# Substitutions in an antibody Fv against a DUF6878 domain-containing protein

The surface covered by the binder was a mixed one: the end of a helix, the edge of neighboring strands, and several loops, with greasy and small residues at its center and acidic residues toward one side. It belonged to a DUF6878 domain-containing protein from Sphingomonadaceae. The binder was an antibody Fv, with a heavy chain variable domain (VH) and a light chain variable domain (VL), each numbered sequentially from its first residue.

Target sequence: MSDTATAAPPAAGSAFDACKQAFFPILAAHGIARVTIGYNGEGDEGQVNDVAAFDDAGDQVDLPAVDCERHQLGFDGTIASDVTDLASALDSFATEALCALYMGWEDNAGSCGELEILTAPRTVTLTHNWRIETFDTTVSEL

Starting VH and VL: VH: DVQLQESGPGLVKPSQSLSLTCSVTGYSITEGFFWNWIRQFPGNKLEWMGYINLLGIINYNPSLKNRVSITRDTSKNQFFLKLNSVTAEDTARYYCTREYYFFNYWGQGTLVTVSA VL: DIVMTQSQKFMSTSVGDRVSITCKASQNIKTKFAWYQQKPGQSPKLLIYSASTRFTGVPDRFTGSGSGTDFTLTINNMKSEDLADYFCQQAYGRTHTFGAGTKLELK

Modelled complex:
């Protein structure tokens, strides 16, 4: 199935939809069947990294060094757009999703998870885990 | 221009439920942001109650979690507050707001009085 | 639960003065912090976000500073239209809490 999404205008109103319309055709054209983007945030620090790409045989491959449109929702409701490399565009997409859906993901005990992009069905799934602190209490008599 | 407008009954009896509507114009509630309810008590104290975001993900103030629900009707570009089992302590001005980290658009607020 | 403390409920000032309003967070919230202004009969309005960034249209006589636990809103050359309630707010983690407010009054 070729790039039917590249023939359609970006869906109104969502930076996410604009990003997906930009990167899915590129992923398809380069034989990338799946992308995973891992993140881990705690102690007021967070990393969105571990971008990994896989072909249709399930083998890990390098992301192509090609340009991709990047779209970000601004504080005022406008969408800022530029062009960067595909890896940076995917990293920015994951960061935007975390900030837009799970505000505070890196704060306190934090969270971890994975964004999975499947090229053929054009699906993006975010698995998000908030950490919960508990105590294993032991009492001793001296 | 983005505008938010609260509506609903101004008087509610104790033990009943408070229900409010926020009508949004100038921006679709499914296109971005977090759509919040914040109330202001007599004496000016502000309390964040919760939100529903562009994908329908909900987050409540833990102190209200067992009494509050927030829903939306995307076809009308509206979101709603329901607060159960109200008492006189729930008398406040209720605002709906748009948030991206901080609350940059506020409705006028609607006063709700809880009284027998 | 992050408690935001504005220790001064009222502050007396005069037109032309430099005024500083403080807010203390009960834990480190980095710069996930905002100031709001509220005039009688009006909704709160965002003044400063991310601790020090002025919102669009806010005059440059308003400045925000601080990080971590101690935050300050400074009004240089105070004007009569600046007489209002000022609220601080944290946006750290998954919840939001507000300070109790500081009312600026004329001497």
């Amino acid at each position: 199935m070729s790039d039917t999404a590249t023939a359609a205008p970006p869906a109104a109103g969502s930076a996410f939809d604009a990003c997906k319309q930009a990167f899915f055709p590129i992923l398809a054209a380069h034989g990338i069947a799946r992308v995973t983007i891992g993140y881990n945030g705690e102690g007021d620090e967070g990393q969105v990294n571990d971008v990994a790409a896989f072909d249709d045989a399930g083998d890990q491959v390098d992301l192509p060094a090609v340009d991709c449109e990047r779209h970000q929702l601004g504080f005022d409701g406008t969408i800022a757009s530029d062009v960067t490399d595909l890896a940076s565009a995917l990293d920015s997409f994951a960061t935007e999703a975390l900030c837009a859906l799970y505000m505070g993901w890196e704060d306190n005990a934090g969270s971890c998870g994975e964004l999975e992009i499947l090229t053929a069905p054009r699906t993006v799934t975010l698995t998000h885990n908030w950490r919960i602190e508990t105590f294993d209490t032991t009492v001793s008599e001296l | 221009d983005v505008q938010l407008q609260e509506s609903g009954p101004g008087l509610v009896k104790p033990s009943q439920s408070l229900s409010l509507t926020c009508s949004v114009t100038g921006y679709s509630i499914t296109e971005g942001f977090f759509w919040n309810w914040i109330r202001q008590f007599p004496g000016n104290k502000l309390e964040w109650m919760g939100y529903i975001n562009l994908l329908g993900i909900i987050n409540y103030n833990p102190s209200l979690k067992n009494r509050v629900s927030i829903t939306r009707d995307t076809s009308k570009n509206q979101f709603f507050l329901k607060l159960n089992s109200v008492t006189a302590e729930d008398t406040a001005r209720y605002y709906c707001t748009r948030e991206y980290y901080f609350f940059n658009y506020w409705g006028q607020g609607t006063l709700v009085t809880v009284s027998a | 639960d992050i408690v935001m403390t504005q220790s001064q409920k009222f502050m007396s000032t005069s037109v032309g003065d430099r005024v500083s309003i403080t807010c203390k967070a009960s834990q480190n919230i980095k710069t996930k912090f905002a100031w709001y202004q509220q005039k009688p009969g009006q909704s709160p309005k965002l003044l400063i976000y991310s601790a020090s960034t002025r919102f669009t249209g806010v005059p440059d006589r308003f400045t925000g500073s601080g990080s971590g636990t101690d935050f300050t809103l400074t009004i240089n050359n105070m004007k009569s239209e600046d007489l209002a309630d000022y609220f601080c707010q944290q946006a750290y983690g998954r919840t939001h809490t507000f300070g109790a407010g500081t009312k600026l009054e004329l001497k």

In the starting design, VH lay over the center. F33 contacted target L73 and G77, F34 contacted A100, L101 and M103, and Y100 sat against G74 and F75 and hydrogen-bonded to E96. VL covered the acidic side, where K32 formed salt bridges with E106 and D107, Y92 met D44, D107 and N108, and R94 lay against W130. No binding was measured in the laboratory: the structures were computed, and each effect was called from a prediction model's own rating of the interface. Each design below was compared with the template, the best design up to that point.

1. Our model estimated that VH F34Y + VH L55K boosted binding. F34, in CDR-H1, had made only nonpolar contacts with target A100, L101 and M103. Y34 kept these and added side-chain hydrogen bonding to the target backbone along C99–M103. In CDR-H2, K55 stayed against L101, as L55 had. The tyrosine hydroxyl probably helped, since it gave a polar partner to a backbone that phenylalanine could not satisfy, but the two substitutions were not separated. This design became the template.

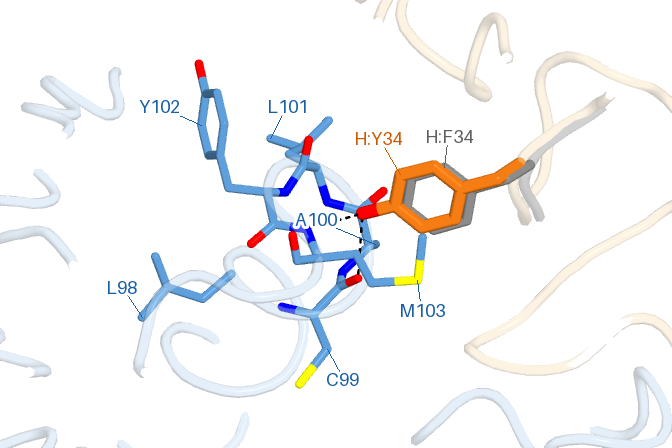
VH F34Y with target residues L98, C99, A100, L101, Y102 and M103; the old side chain is gray, the new one orange and the target's residues blue. These views use one predicted model apiece and draw its polar contacts as dashes; the text follows the consensus of the predictions, so the two can differ.

2. Model output for VH F33N + VH R98Y: impaired binding to the target. F33, in CDR-H1, had rested on target L73 and G77; N33 touched A100 instead. R98, in CDR-H3, had made marginal contact with F75, D76 and G77, and Y98 had only a marginal one with L73. The binder also shifted on the target, and VH Y34 lost its packing against L101. A likely reason is that polar asparagine was a poor replacement for an aromatic ring on a nonpolar patch. The template was kept.

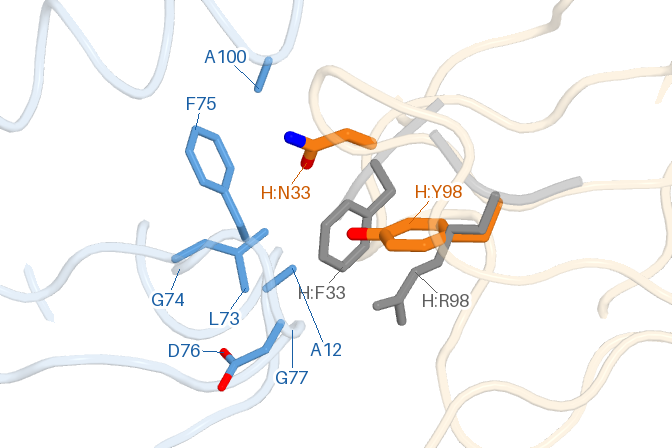
VH F33N and R98Y, with target residues A12, L73, G74, F75, D76, G77 and A100.

3. The affinity of the VH Y101G + VL Y92K variant, set against the template, was predicted to come out ahead. Y92, in CDR-L3, had packed against target D44, D107 and N108 and hydrogen-bonded to the N108 backbone. K92 formed a salt bridge with D44, stayed against D107 and hydrogen-bonded to N108. In CDR-H3, G101 gave up most of Y101's contact with M103, while neighboring VH Y100 gained contact there. The positive charge of lysine plausibly suited this acidic corner, though the pair was not separated. This design became the new template.

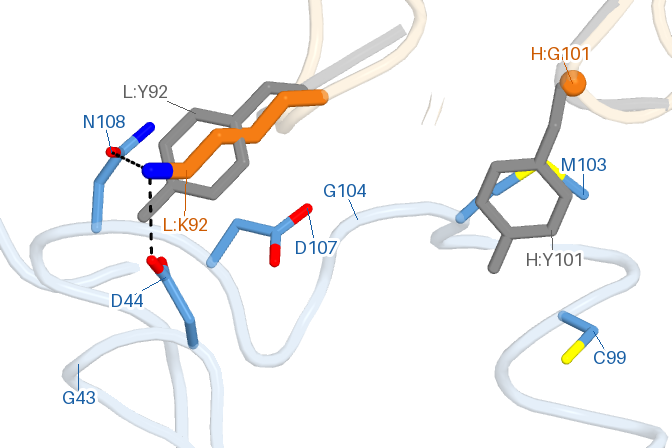
VL Y92K and VH Y101G, with target residues G43, D44, C99, M103, G104, D107 and N108.

4. Once VH K55W + VH I57T was made, the interaction with the target was predicted to be severely undermined. Both residues lie in CDR-H2. K55 had contacted target F16 and L101; W55 spread over P9, P10, A11, F16, A97, A100 and L101. I57 had lain against L101 and Y102, and T57 kept only a marginal contact with L101. The smaller, more polar threonine may have cost some nonpolar contact, but the contacts do not account for so large a drop, given how much surface the tryptophan gained. The template stood.

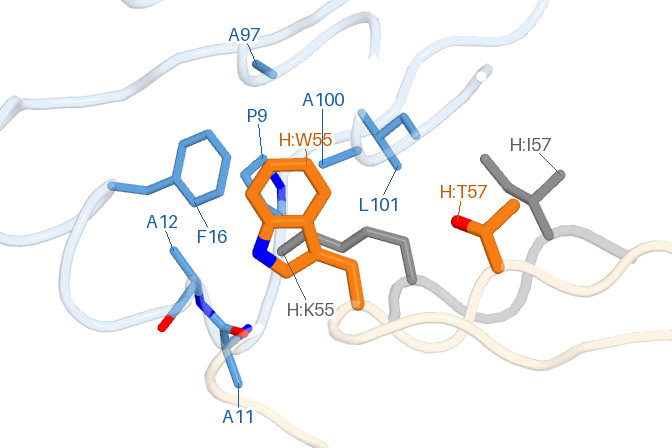
VH K55W and I57T, with target residues P9, A11, A12, F16, A97, A100 and L101.

5. For the VL Y49P + VL F55M variant, we would expect binding to be on par with the template's. Y49, a framework residue, and F55, in CDR-L2, had both lain against target F75. P49 lost that contact and M55 kept it, while VH R98 gained a side-chain hydrogen bond to the F75 backbone. The retained nonpolar contact from methionine may have helped to hold the prediction level. With no gain, the template was unchanged.

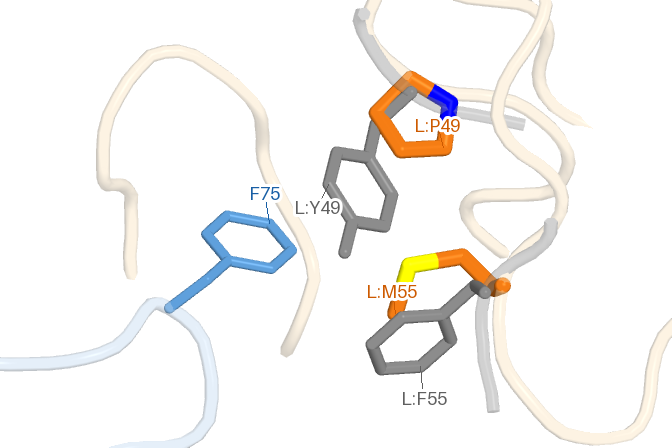
VL F55M and Y49P, with target residue F75.

6. The VH F33L + VH Y100F variant was predicted to lose affinity, and by a wide margin. L33 still met target L73 but exchanged G77 for A100. In CDR-H3, Y100 had bridged L73, F75, C99 and M103; F100 kept the first two, added G74 and lost C99 and M103. Phenylalanine differs from tyrosine only by the missing hydroxyl, so the loss of that polar group may have mattered, although no hydrogen bond from Y100 was seen in the template. The template was retained.

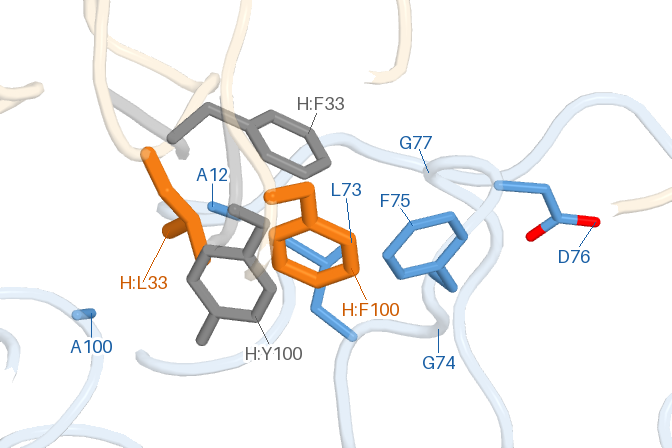
VH Y100F and F33L, with target residues A12, L73, G74, F75, D76, G77 and A100.

7. Our model estimated that VH Y34F + VH G101Y + VH N104D + VL K92Y diminished binding. F34 kept its contacts with target A100, L101 and M103 but lost the hydrogen bonds to the C99–M103 backbone. Y92 hydrogen-bonded to D44 but no longer had lysine's salt bridge there or its hydrogen bond to N108. Y101 regained contact with F75, C99 and M103, while D104, in CDR-H3, lost N104's packing and hydrogen bond at F75. The lost polar and charged links at positions 34 and 92 are a plausible cause, but four changes were mixed. The template did not change.

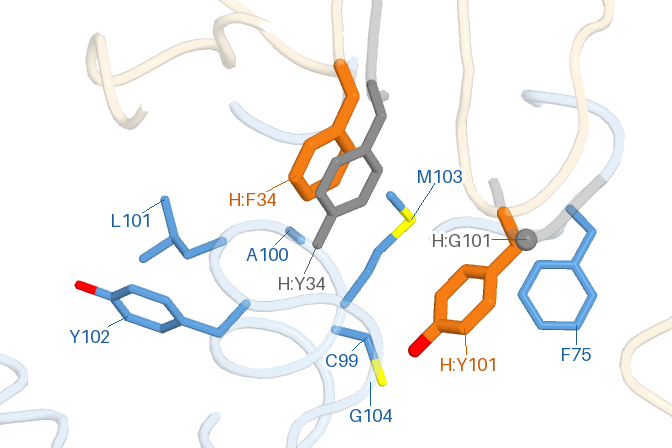
VH Y34F and G101Y, with target residues F75, C99, A100, L101, Y102, M103 and G104.

8. Model output for VH N53K + VL G93P: strongly impaired binding to the target. In the template, the N53 side chain (CDR-H2) hydrogen-bonded to the backbone of target L101, and the backbone of G93 (CDR-L3) hydrogen-bonded to D107. The variant's placement was too uncertain for its new contacts to be read. Both replacements are bulkier than the originals, which may have disturbed two close-fitting spots. The template remained in place.

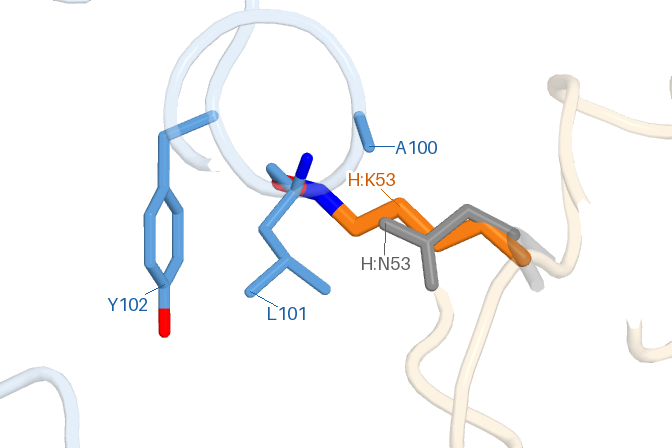
VH N53K, with target residues A100, L101 and Y102.

9. The affinity of the VH G32A + VH E99S + VH N104D + VL T53S variant, set against the template, was predicted to come out ahead. None of the four new side chains made more than marginal contact. A32 (CDR-H1) grazed target G13 and L73, S99 (CDR-H3) lost a slight contact with M103, and D104 gave up N104's hydrogen bond and packing at F75 for a faint approach to D76 and G77. S53 (CDR-L2), like T53, touched nothing. Elsewhere, VH E31 regained S14, and VL Y49 and F55 gained contact with D76. These contacts do not clearly explain the gain, nor show which change produced it. This design became the template.

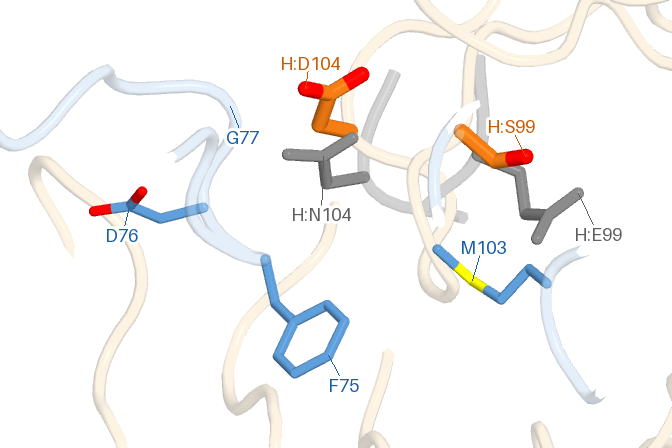
VH N104D and E99S, with target residues F75, D76, G77 and M103.

10. Once VL Q27S + VL K32R + VL Y49K + VL G93H was made, the interaction with the target was predicted to be badly undermined. K32, in CDR-L1, had formed salt bridges with target E106 and D107; R32 only skimmed M103. Y49 had packed against F75 and D76 and hydrogen-bonded to D76, most of which K49 lost. H93 contacted D107 and N108 but replaced the backbone hydrogen bond of G93, and S27 lost Q27's slight contact with N108. The missing salt bridges probably contributed, which suggests that positive charge alone did not suffice at position 32. The template was kept.

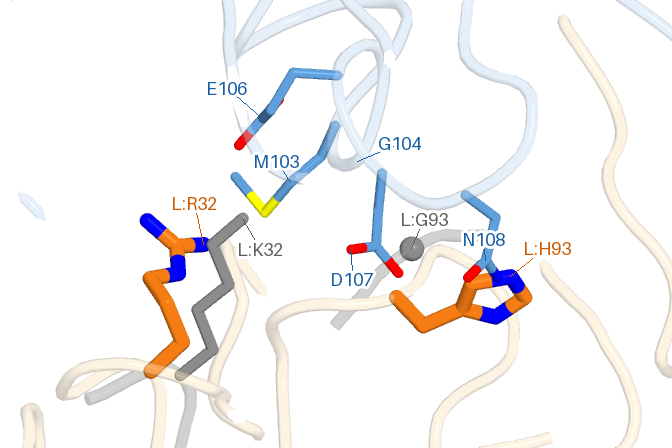
VL G93H and K32R, with target residues M103, G104, E106, D107 and N108.

11. For the VH Y27H + VH Y34H + VL K32N + VL Y49K variant, we would expect binding to be far weaker than the template's. Y27, in CDR-H1, had packed against target A12 and G13 and hydrogen-bonded to the G13 backbone. Y34 had held the C99–M103 backbone, K32 had paired with E106 and D107, and Y49 had met F75 and D76. The new contacts could not be read reliably. Neutral asparagine cannot form lysine's salt bridges, one likely cost among four changes. The template stood.

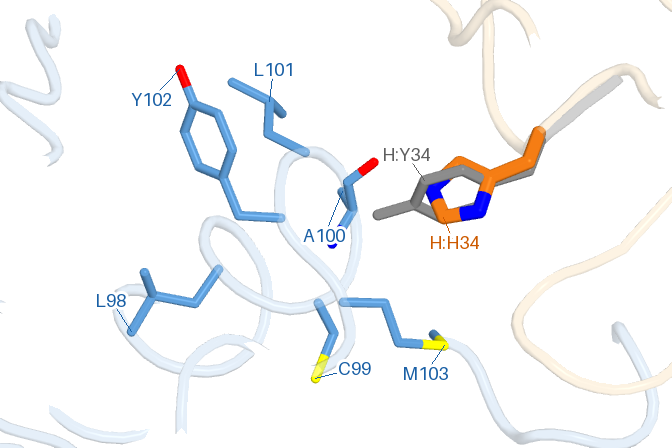
VH Y34H, with the variant laid onto the earlier design's pose and target residues L98, C99, A100, L101, Y102 and M103.

12. The VH Y34G + VH Y100N variant was predicted to lose a large amount of affinity. G34 made no lasting contact, so the packing and hydrogen bonds of Y34 along target C99–M103 disappeared. N100 kept F75 but lost L73, C99 and M103. The binder shifted, and VH Y27 moved to G77, while VH F33 lost L73. Removing two aromatic side chains from the center probably left too little to hold it. The template was unchanged.

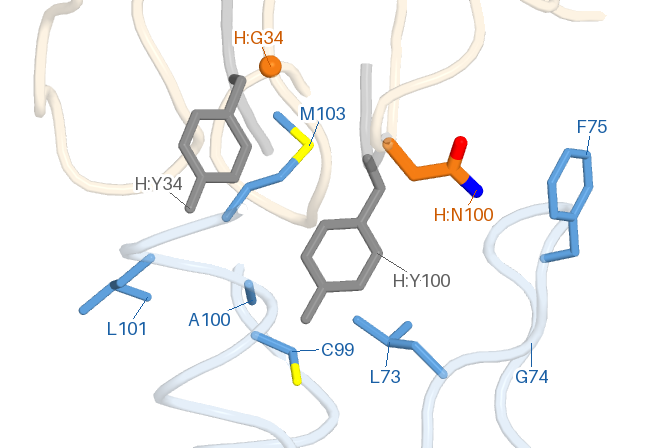
VH Y34G and Y100N, with target residues L73, G74, F75, C99, A100, L101 and M103.

13. Our model estimated that VH A32V + VH Y100A greatly diminished binding. V32 gained firmer contact with target F16 and L73, whereas A100 retained only F75 from the set Y100 had reached. VH Y34 also lost its packing and hydrogen bond at L101. Alanine's small side chain probably could not fill the space left by tyrosine, though valine's part is unresolved. The template was retained.

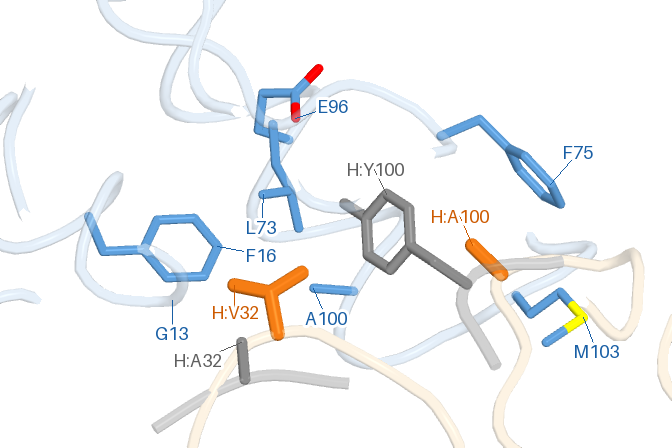
VH Y100A and A32V, with target residues G13, F16, L73, F75, E96, A100 and M103.

14. Model output for VH Y34L + VH L54K + VH Y100W + VL G93L: severely impaired binding to the target. In the template, Y34 and Y100 held the center, L54 (CDR-H2) lay against target A100, and G93 made its backbone hydrogen bond to D107. The variant could not be placed dependably, so its contacts explain nothing directly. Leucine cannot supply the side-chain hydrogen bonds of Y34, which is one probable loss among the four. The template did not change.

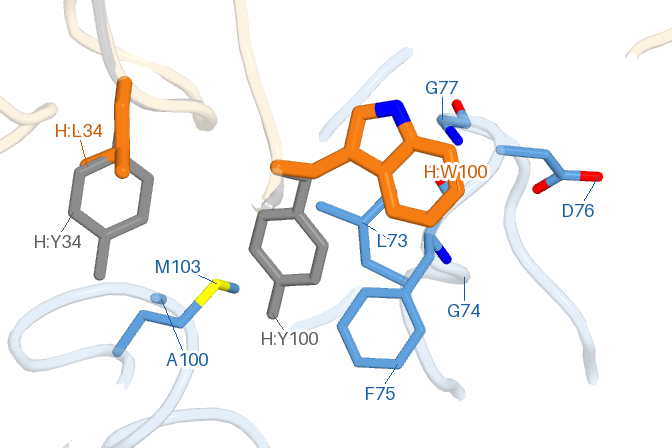
VH Y100W and Y34L, with the variant laid onto the earlier design's pose and target residues L73, G74, F75, D76, G77, A100 and M103.

15. The affinity of the VL F55Y + VL R94I variant, set against the template, was predicted to come out behind. Y55 stayed against target D76 as F55 had, and I94, in CDR-L3, stayed against W130 as R94 had. The contacts therefore do not explain the decline; the loss of arginine's positive charge is one possibility. The template remained.

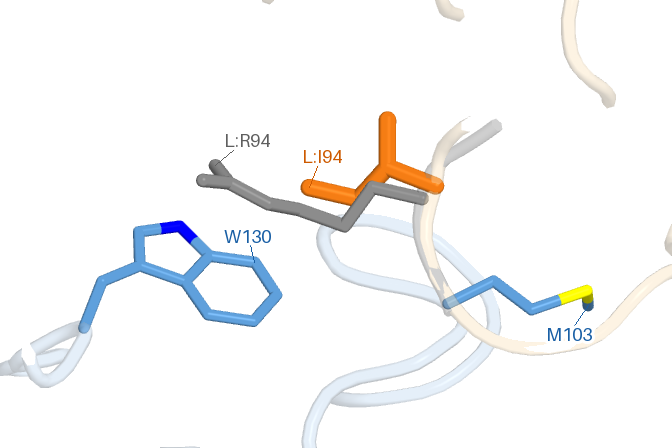
VL R94I, with target residues M103 and W130.

16. Once VL F55L + VL G93E was made, the interaction with the target was predicted to be profoundly undermined. L55 kept its contact with target D76. E93 lost the backbone hydrogen bond to D107 and only grazed N108, even as VL K92 gained a salt bridge with D107. Placing a negative charge beside acidic D107 was probably unfavorable. The template was kept.

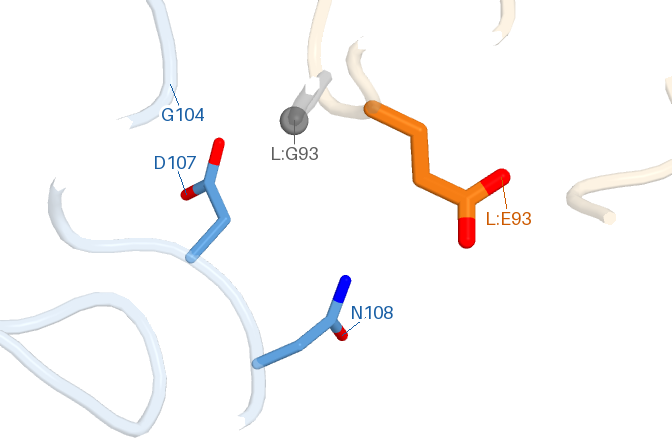
VL G93E, with target residues G104, D107 and N108.

17. For the VH Y27L + VL R94L variant, we would expect binding to be weaker than the template's. L27 lost the packing against target G13 and the hydrogen bond to its backbone, keeping a slight contact with A12, and VH E31 lost S14. L94 still lay against W130. Leucine's inability to hydrogen-bond through its side chain may account for part of the decline. The template stood.

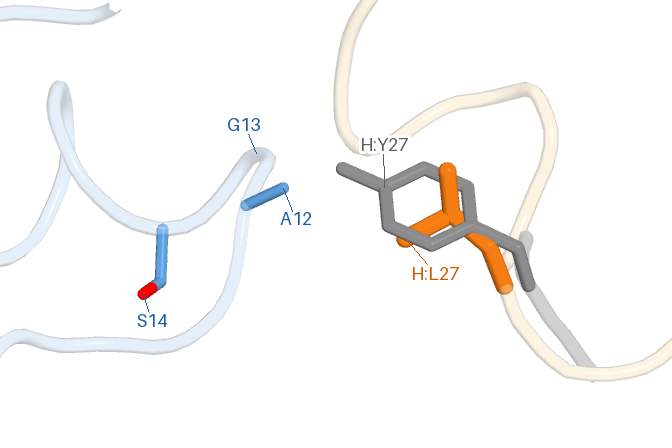
VH Y27L, with target residues A12, G13 and S14.

The best design overall was therefore the one from the ninth paragraph, which carried VH G32A, F34Y, L55K, E99S, Y101G and N104D, and VL T53S and Y92K. It was predicted to bind far better than the starting design, with a confidently modelled interface.

Final VH and VL: VH: DVQLQESGPGLVKPSQSLSLTCSVTGYSITEAFYWNWIRQFPGNKLEWMGYINLKGIINYNPSLKNRVSITRDTSKNQFFLKLNSVTAEDTARYYCTRSYGFFDYWGQGTLVTVSA VL: DIVMTQSQKFMSTSVGDRVSITCKASQNIKTKFAWYQQKPGQSPKLLIYSASSRFTGVPDRFTGSGSGTDFTLTINNMKSEDLADYFCQQAKGRTHTFGAGTKLELK

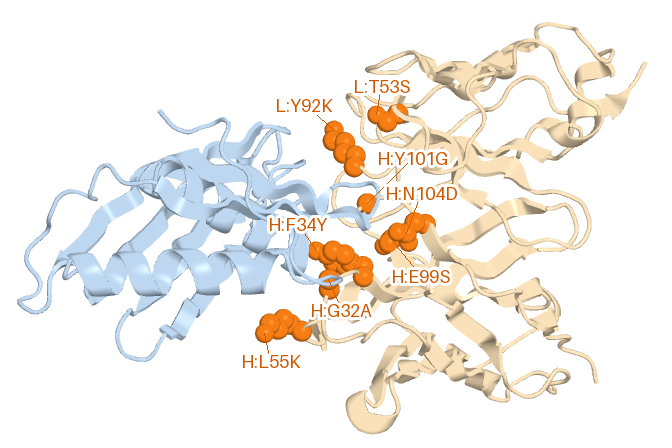
The whole final complex, with the target pale blue, the binder pale orange, and the side chains that differ from the start shown as orange spheres.

What this target wants from a binder, as far as the predictions show, is an aromatic center in VH and a positively charged edge in VL. No substitution was tested alone, so these lessons concern positions more securely than individual changes.

At the center, the predictions favor tyrosine at VH 34, where it can both pack and hydrogen-bond to the target's C99–M103 backbone; designs with phenylalanine, histidine, glycine or leucine there all fell behind. They also favor tyrosine at VH 100, against target L73, F75, C99 and M103. Designs with phenylalanine, tryptophan, asparagine or alanine at that position did much worse. Phenylalanine at VH 33 and tyrosine at VH 27 were likewise best left alone, as was asparagine at VH 53, which reaches the L101 backbone.

At the acidic edge, the predictions favor lysine at VL 92, near target D44 and D107, and at VL 32, near E106 and D107, where arginine did not stand in for it. Glycine is favored at VL 93: every design with a side chain larger than glycine's there was far worse. Arginine at VL 94 looks preferable to isoleucine or leucine, although all three contacted W130.

Other positions gave less certain guidance. VL 49 and 55 tolerated proline and methionine together, but other changes there accompanied losses. Aspartate at VH 104 appeared in both a better and a worse design, so it cannot be judged alone. Finally, added contact was no guarantee: tryptophan at VH 55 covered more of the target, yet its design fell far behind. The predictions favor keeping the central tyrosines and the lysine pairs before seeking more buried surface.